The target is a gamma-butyrobetaine hydroxylase-like N-terminal domain-containing protein from Betaproteobacteria.

Target sequence: MSNEPIPIEIRQLAASRELEINWSDGLVSRFKDAALRRACRCTTCRQLTARHEDIPCPEDIRILSIVPVGSYAMQIGFDDGHDRGIFPWSYLRQLECEA

Starting antibody Fv, numbered sequentially along each chain: VH: QVQLPESGPRLVKPSETLSLTCSVSGESISKRGGWSTWIRQHPGKGLEWIGNIYSGGNTNYSPSLKTRLTISIDTSKNQFYLRLNSATAADTAVYYCARNINDNEDDIILRLTLGVWGQGTTVTVSS VL: DIVMTQSPLSLPVTPGEPASISCRSSQSHLDSDGPTSVDWYLQKPGQSPQLLIYLVSKRASGVPDRFSGSGSGTYFTLKISRVEAEDVGVYYCMQHLLTLATFGQGTKVEIK

All structures here are model-generated, and the binding effects come from scoring those interfaces rather than from measurement.

## Step 1

What do VH Ile108Tyr, VH Arg111Asp and VL Ser37Arg do together?

Result: Predicted affinity decreases. Originally, Ile108 packs against target Arg11, Arg111 forms a salt bridge with target Glu9, and Ser37 touches target Ile8. The variant cannot be placed reliably. Aspartate might repel Glu9, but no mutation is isolated.

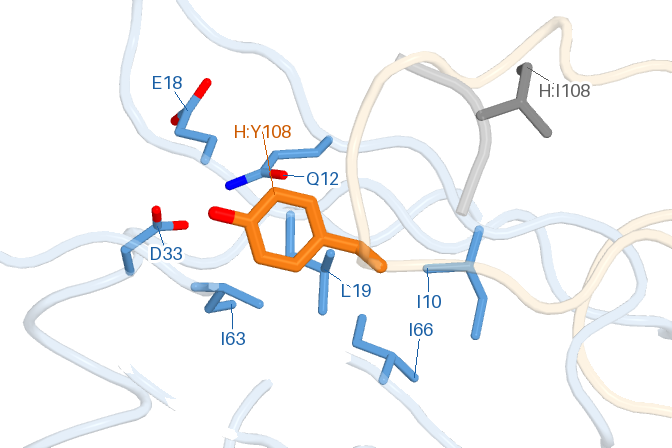
VH Ile108Tyr overlaid on the earlier pose near target Ile10, Gln12 and Ile66, with the old side chain gray, the new orange and target residues blue. Each close-up shows one of several predicted models, with close polar atoms joined by dashes; some don't hold up in repeat predictions, and the text doesn't count them.

## Step 2

How does VL Ser37Arg fare with VH Arg32Phe and VH Ile109Ala?

Result: The calculation disfavors the trio, and its pose is uncertain. Phenylalanine cannot reproduce Arg32's hydrogen bond to target Gln12, and alanine offers less surface than Ile109 for target Ile10, Gln12 and Ile66. Any of the three mutations could contribute.

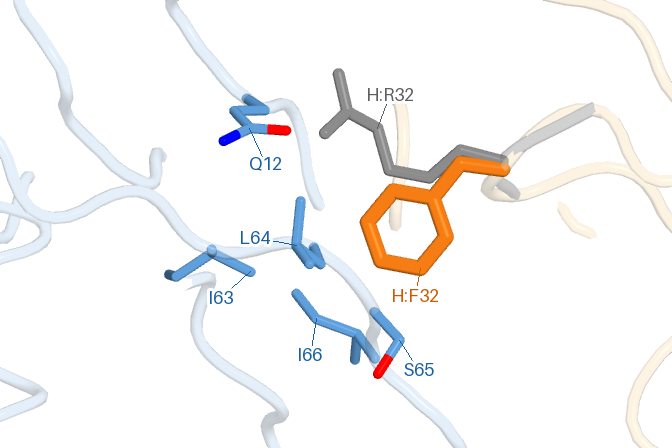
VH Arg32Phe overlaid on the earlier pose near target Gln12, Ile63 and Leu64.

## Step 3

What follows from VL Leu97Ser in CDR-L3?

Result: It is predicted to bind far more tightly and becomes the baseline. Both residues only graze target Ile6, but the pose shifts, suggesting an indirect effect. VH Asp107 trades its backbone bond with target Gln12 for packing on Gln12 and Leu13 and a hydrogen bond to Ala14's backbone. VH Ile108 leaves target Arg11, and VH Ile109 loses its backbone bond with target Ile10.

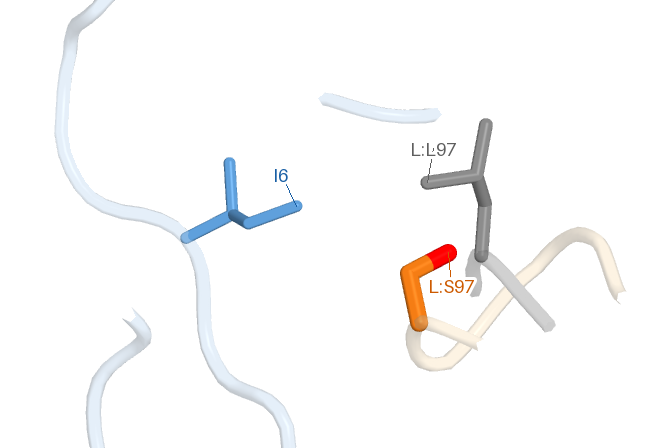
VL Leu97Ser beside target Ile6.

## Step 4

What does the longer acid of VH Asp103Glu do in CDR-H3?

Result: It scores above the baseline and is carried forward. Asp103's salt bridge with target Arg11 disappears, glutamate finds no lasting partner, and VL Leu98 leaves target Ile8. These contacts do not explain the gain.

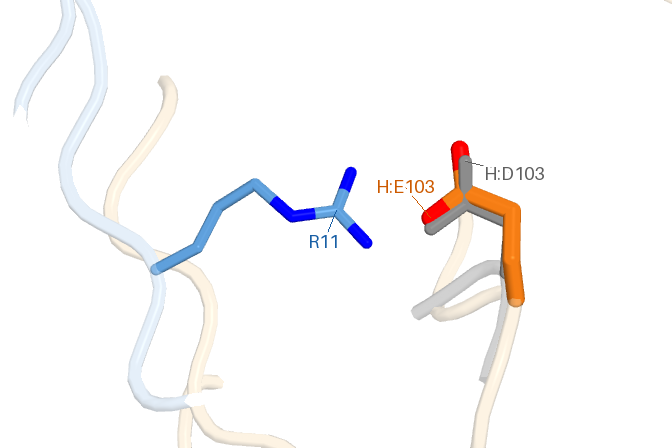
VH Asp103Glu near target Arg11.

## Step 5

How does CDR-L3 respond to VL Thr99Leu?

Result: Predicted affinity decreases sharply. Thr99 only brushes target Gly70, and the variant has no dependable pose. The larger leucine may lack room in these surroundings.

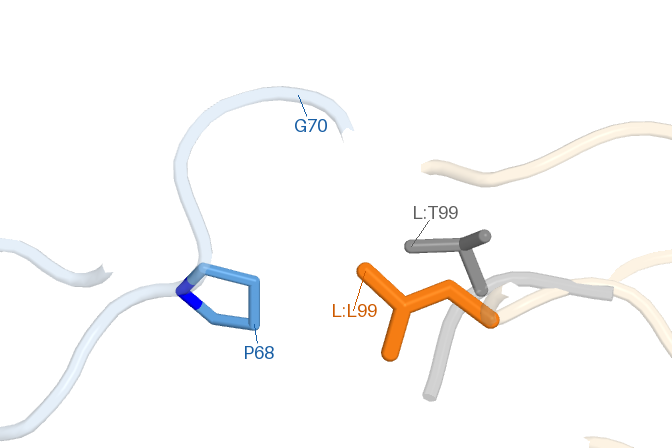
VL Thr99Leu overlaid on the earlier pose near target Pro68 and Gly70.

## Step 6

What happens when VH Asp107Asn removes a charge?

Result: It is predicted to bind more weakly. Asparagine keeps the packing on target Gln12 and Leu13 and the bond to Ala14's backbone. Elsewhere, contacts form with target Ile6, Pro7 and Glu9, while VH Arg32 releases target Ile63. The acid may better suit the nearby target Arg11.

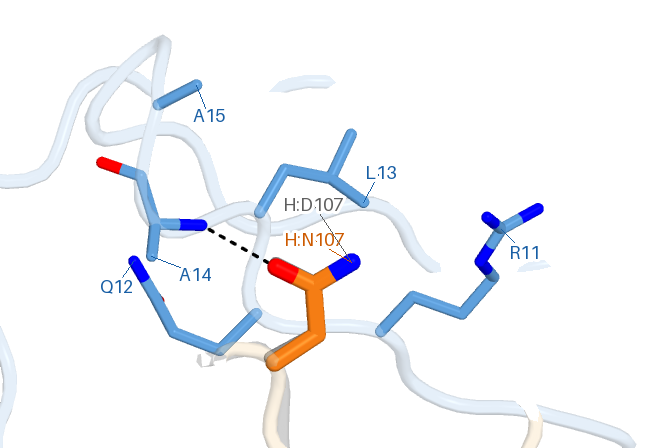
VH Asp107Asn beside target Arg11, Gln12, Leu13 and Ala14.

## Step 7

What does VH Arg32Phe do alone in CDR-H1?

Result: It scores far below the baseline, with no trustworthy pose. Arg32 packs on target Leu64 and hydrogen-bonds to the backbones of Ile63 and Leu64. Phenylalanine's ring has no donors for those bonds, a plausible cost.

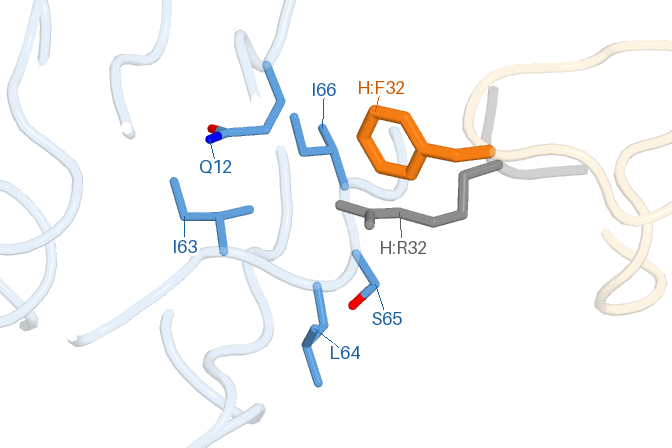
VH Arg32Phe overlaid on the earlier pose near target Ile63 and Leu64.

## Step 8

What comes of adding a charge with VH Ile108Arg?

Result: It is predicted to destabilize the complex greatly. Ile108 now makes a backbone bond with target Gln12 and packs against Gln12, Ser65 and Ile66. The variant's placement is unresolved, but a long, charged side chain probably fits this site poorly.

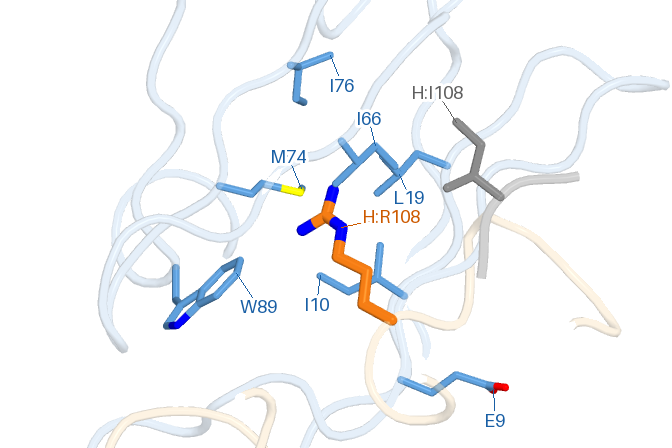
VH Ile108Arg overlaid on the earlier pose near target Ile10, Leu19 and Ile66.

## Step 9

How do VH Asp107Asn, VL Asp33Ser and VL Thr99Leu combine?

Result: The calculation strongly disfavors them. In a shifted pose, position 107 exchanges its contacts with target Leu13 and Ala14 for bonds to Gln12's backbone. Ser33 grazes target Asn3 instead of Ile6, and Leu99 reaches target Ser71. VH Ile108 moves from target Gln12 back to Arg11, so a return toward the starting arrangement may be the cost.

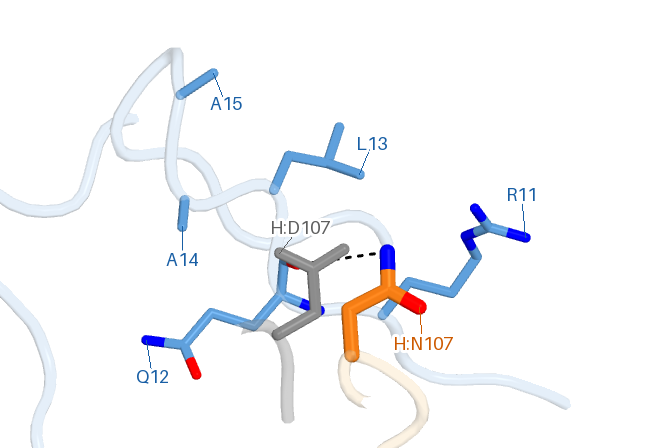
VH Asp107Asn near target Gln12, Leu13 and Ala14.

## Step 10

What does a hydroxyl introduced by VH Ile109Thr change?

Result: Predicted affinity is about the same, and the baseline stays. Both branched side chains pack against target Arg11, so this contact apparently does not need a fully hydrophobic partner.

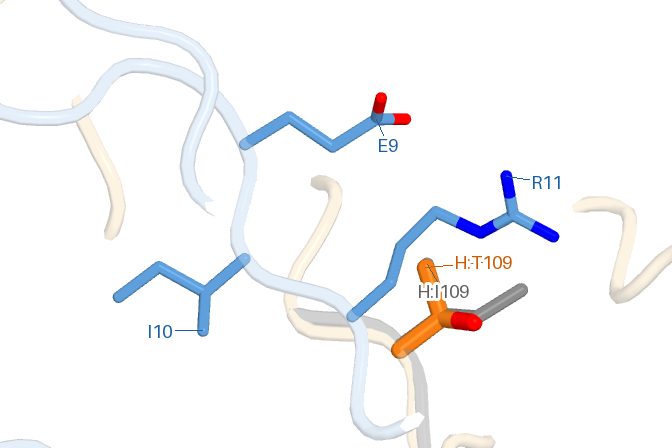
VH Ile109Thr beside target Arg11.

## Step 11

And the same exchange next door, VH Ile108Thr?

Result: It is predicted to bind far more weakly. Threonine keeps the backbone bond with target Gln12 and touches Ile66, but stops packing on Gln12 and Ser65. Isoleucine's fuller shape seems to matter, even though VH Glu103 gains a salt bridge with target Arg11.

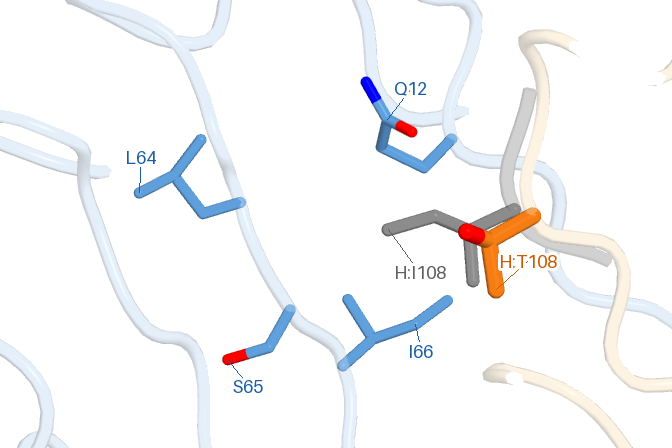
VH Ile108Thr beside target Gln12, Ser65 and Ile66.

## Step 12

What is the effect of VH Tyr54Arg, VL Asp31Glu and VL Gly34Arg?

Result: The set scores below the baseline. Arg54 keeps tyrosine's bond to the backbone of target Ile66 but loses its packing on Val67, and VH Trp35 leaves target Pro68. Glu31 reaches target Met1 rather than Ser2, while Arg34 loses glycine's light touch on target Ile6. Reduced aromatic packing may contribute, though no mutation is isolated.

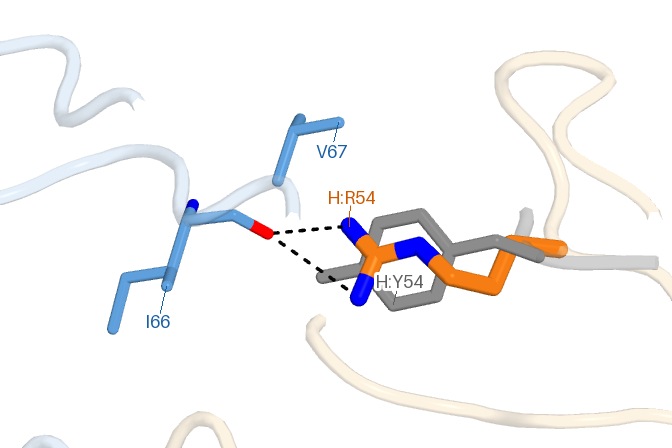
VH Tyr54Arg beside target Ile66 and Val67.

## Step 13

What does VL Ser37Ala do in CDR-L1?

Result: The calculation is essentially indifferent, so serine stays. Both small residues pack on target Ile8, suggesting the hydroxyl is dispensable. VH Arg32's bond to target Ile63 disappears at no evident cost.

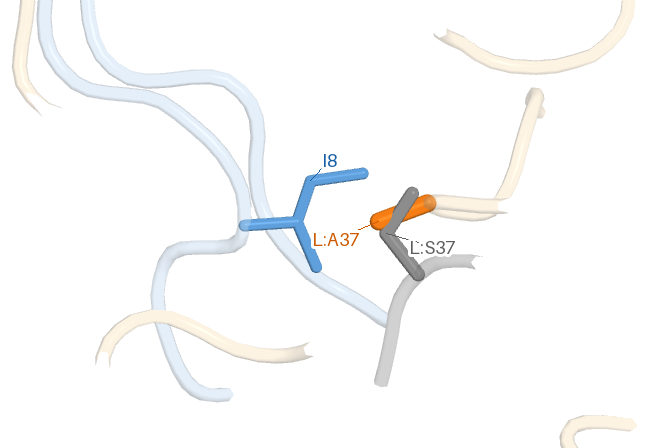
VL Ser37Ala beside target Ile8.

## Step 14

How does VH Ile108Val, one carbon shorter, compare?

Result: Predicted affinity decreases steeply. The pose shifts, and valine rests on target Arg11 instead of Gln12, Ser65 and Ile66. VH Asp107 and Ile109 resume their starting backbone bonds with target Gln12 and Ile10. Hydrophobicity alone seems insufficient to hold the loop in place.

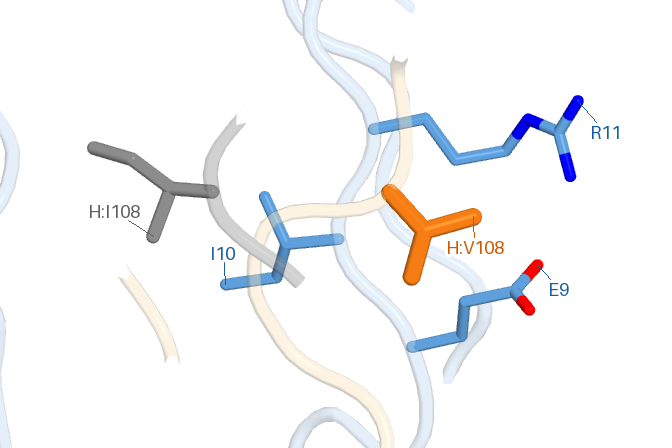
VH Ile108Val near target Ile10 and Arg11, with the old binder overlaid on the new pose.

## Step 15

What does an aromatic ring bring in VH Leu110Phe?

Result: It is strongly disfavored by the calculation. Like leucine, phenylalanine makes a backbone bond with target Ile10 and packs on Ile66 and Pro68. The retained contacts leave the drop unexplained, though a rigid ring may fit less well.

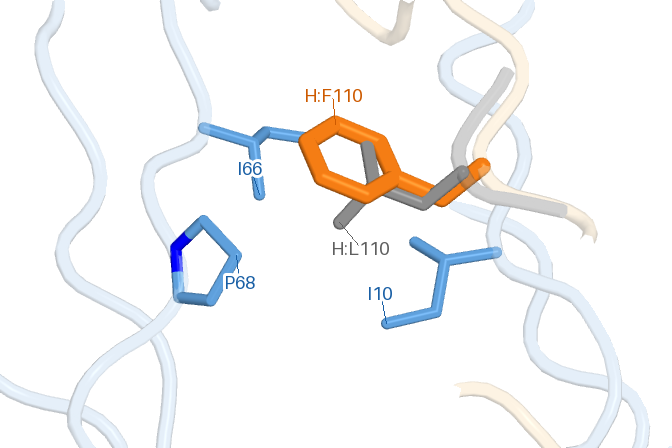
VH Leu110Phe beside target Ile10, Ile66 and Pro68.

## Step 16

How does the larger VL Leu98Trp compare?

Result: It scores level with the baseline and is not kept. Tryptophan retains packing on target Pro7 and Ile10, exchanges Trp89 for Pro68, and hydrogen-bonds to Pro7's backbone. Gains and losses may cancel.

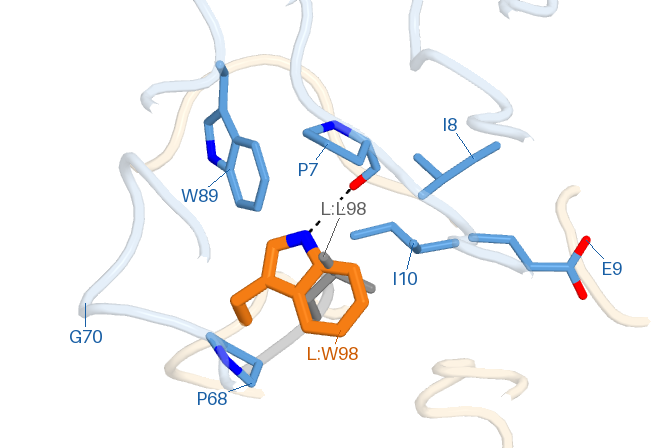
VL Leu98Trp among target Pro7, Ile10, Pro68 and Trp89.

## Step 17

What happens when VH Trp35Gly accompanies VL Asp33Ser and VL Thr99Leu?

Result: The combination is predicted to stabilize the complex and becomes the baseline. Glycine gives up Trp35's packing on target Pro68, which VL Leu99 and VH Asn58 now touch. Leu99 also reaches target Ser71, Ser33 grazes target Ser2 and Asn3, and VH Glu103 forms a salt bridge with target Arg11. Removing tryptophan may make room for leucine, which was disfavored in steps 5 and 9, but that effect is not isolated.

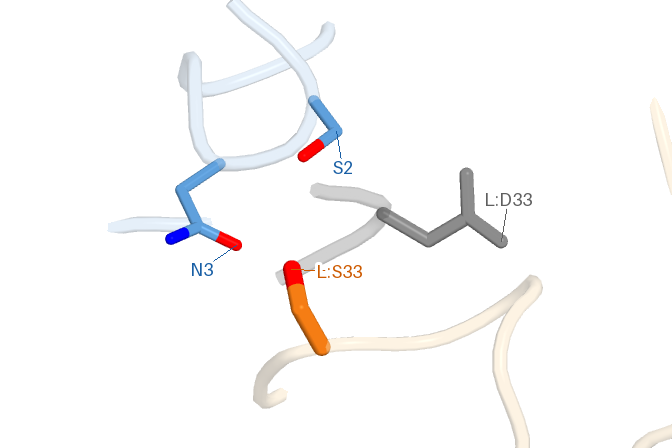
VL Asp33Ser near target Ser2 and Asn3, with the old binder overlaid on the new pose.

## Step 18

What do VH Asn58Val, VH Leu110His and VL Pro35Ile do together?

Result: They score far below the baseline, in a shifted pose. Val58 touches target Leu64, abandoning asparagine's packing and backbone hydrogen bond at target Pro68. His110 turns from target Ile66 and Pro68 toward Ile10 and Gln12, and Ile35 loses proline's faint contact with target Ser24. The salt bridge to target Arg11 also breaks. Disruption around Pro68 may contribute, but the mutations cannot be separated.

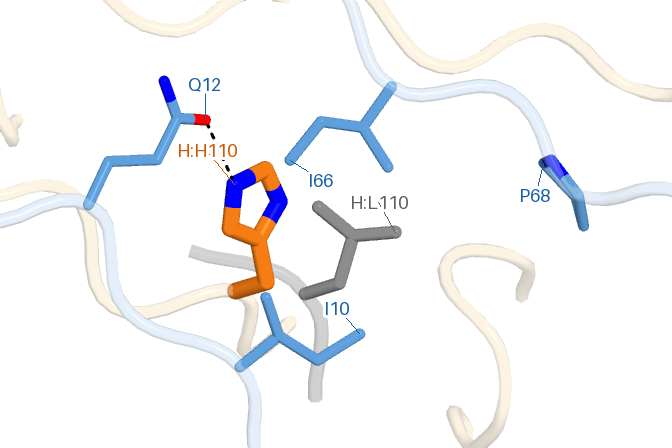
VH Leu110His among target Ile10, Gln12, Ile66 and Pro68.

## The resulting design

The best design is that of step 17, predicted to bind far more tightly than the start, with a confidently modelled interface. It carries VH Trp35Gly and Asp103Glu, plus VL Asp33Ser, Leu97Ser and Thr99Leu.

Final sequence: VH: QVQLPESGPRLVKPSETLSLTCSVSGESISKRGGGSTWIRQHPGKGLEWIGNIYSGGNTNYSPSLKTRLTISIDTSKNQFYLRLNSATAADTAVYYCARNINENEDDIILRLTLGVWGQGTTVTVSS VL: DIVMTQSPLSLPVTPGEPASISCRSSQSHLDSSGPTSVDWYLQKPGQSPQLLIYLVSKRASGVPDRFSGSGSGTYFTLKISRVEAEDVGVYYCMQHSLLLATFGQGTKVEIK

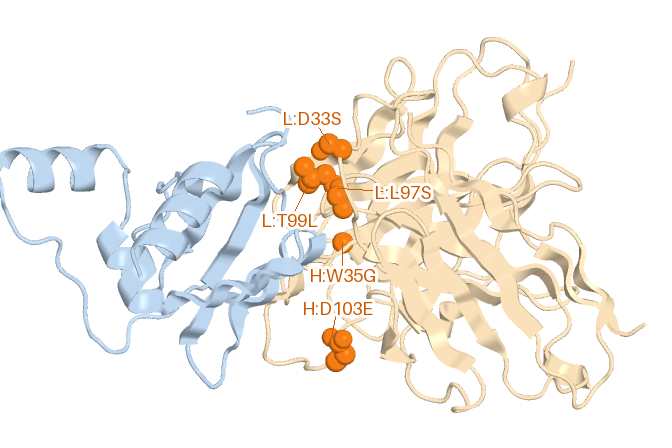
The final complex, with the target pale blue, the binder pale orange and side chains that differ from the start as orange spheres.

The predictions favor a CDR-H3 lying along the target's Glu9–Leu13 strand. VH Ile108 and Leu110 make backbone bonds with target Gln12 and Ile10 while packing toward Leu64, Ile66 and Pro68. Acidic VH Glu103 and Asp107 meet target Arg11, and basic VH Arg111 pairs with target Glu9.

Around target Pro68, they favor aromatic VH Tyr54, hydrogen-bonding VH Asn58 and VL Leu99, the last only alongside VH Gly35 and VL Ser33. In VL, small Ser97 is preferred, and position 98 accepts leucine or tryptophan against target Pro7 and Ile10. Threonine at VH 109 and alanine at VL 37 are tolerated.

The calculations argue against replacing VH Ile108 or Leu110, neutralizing VH Asp107, or putting phenylalanine at VH 32.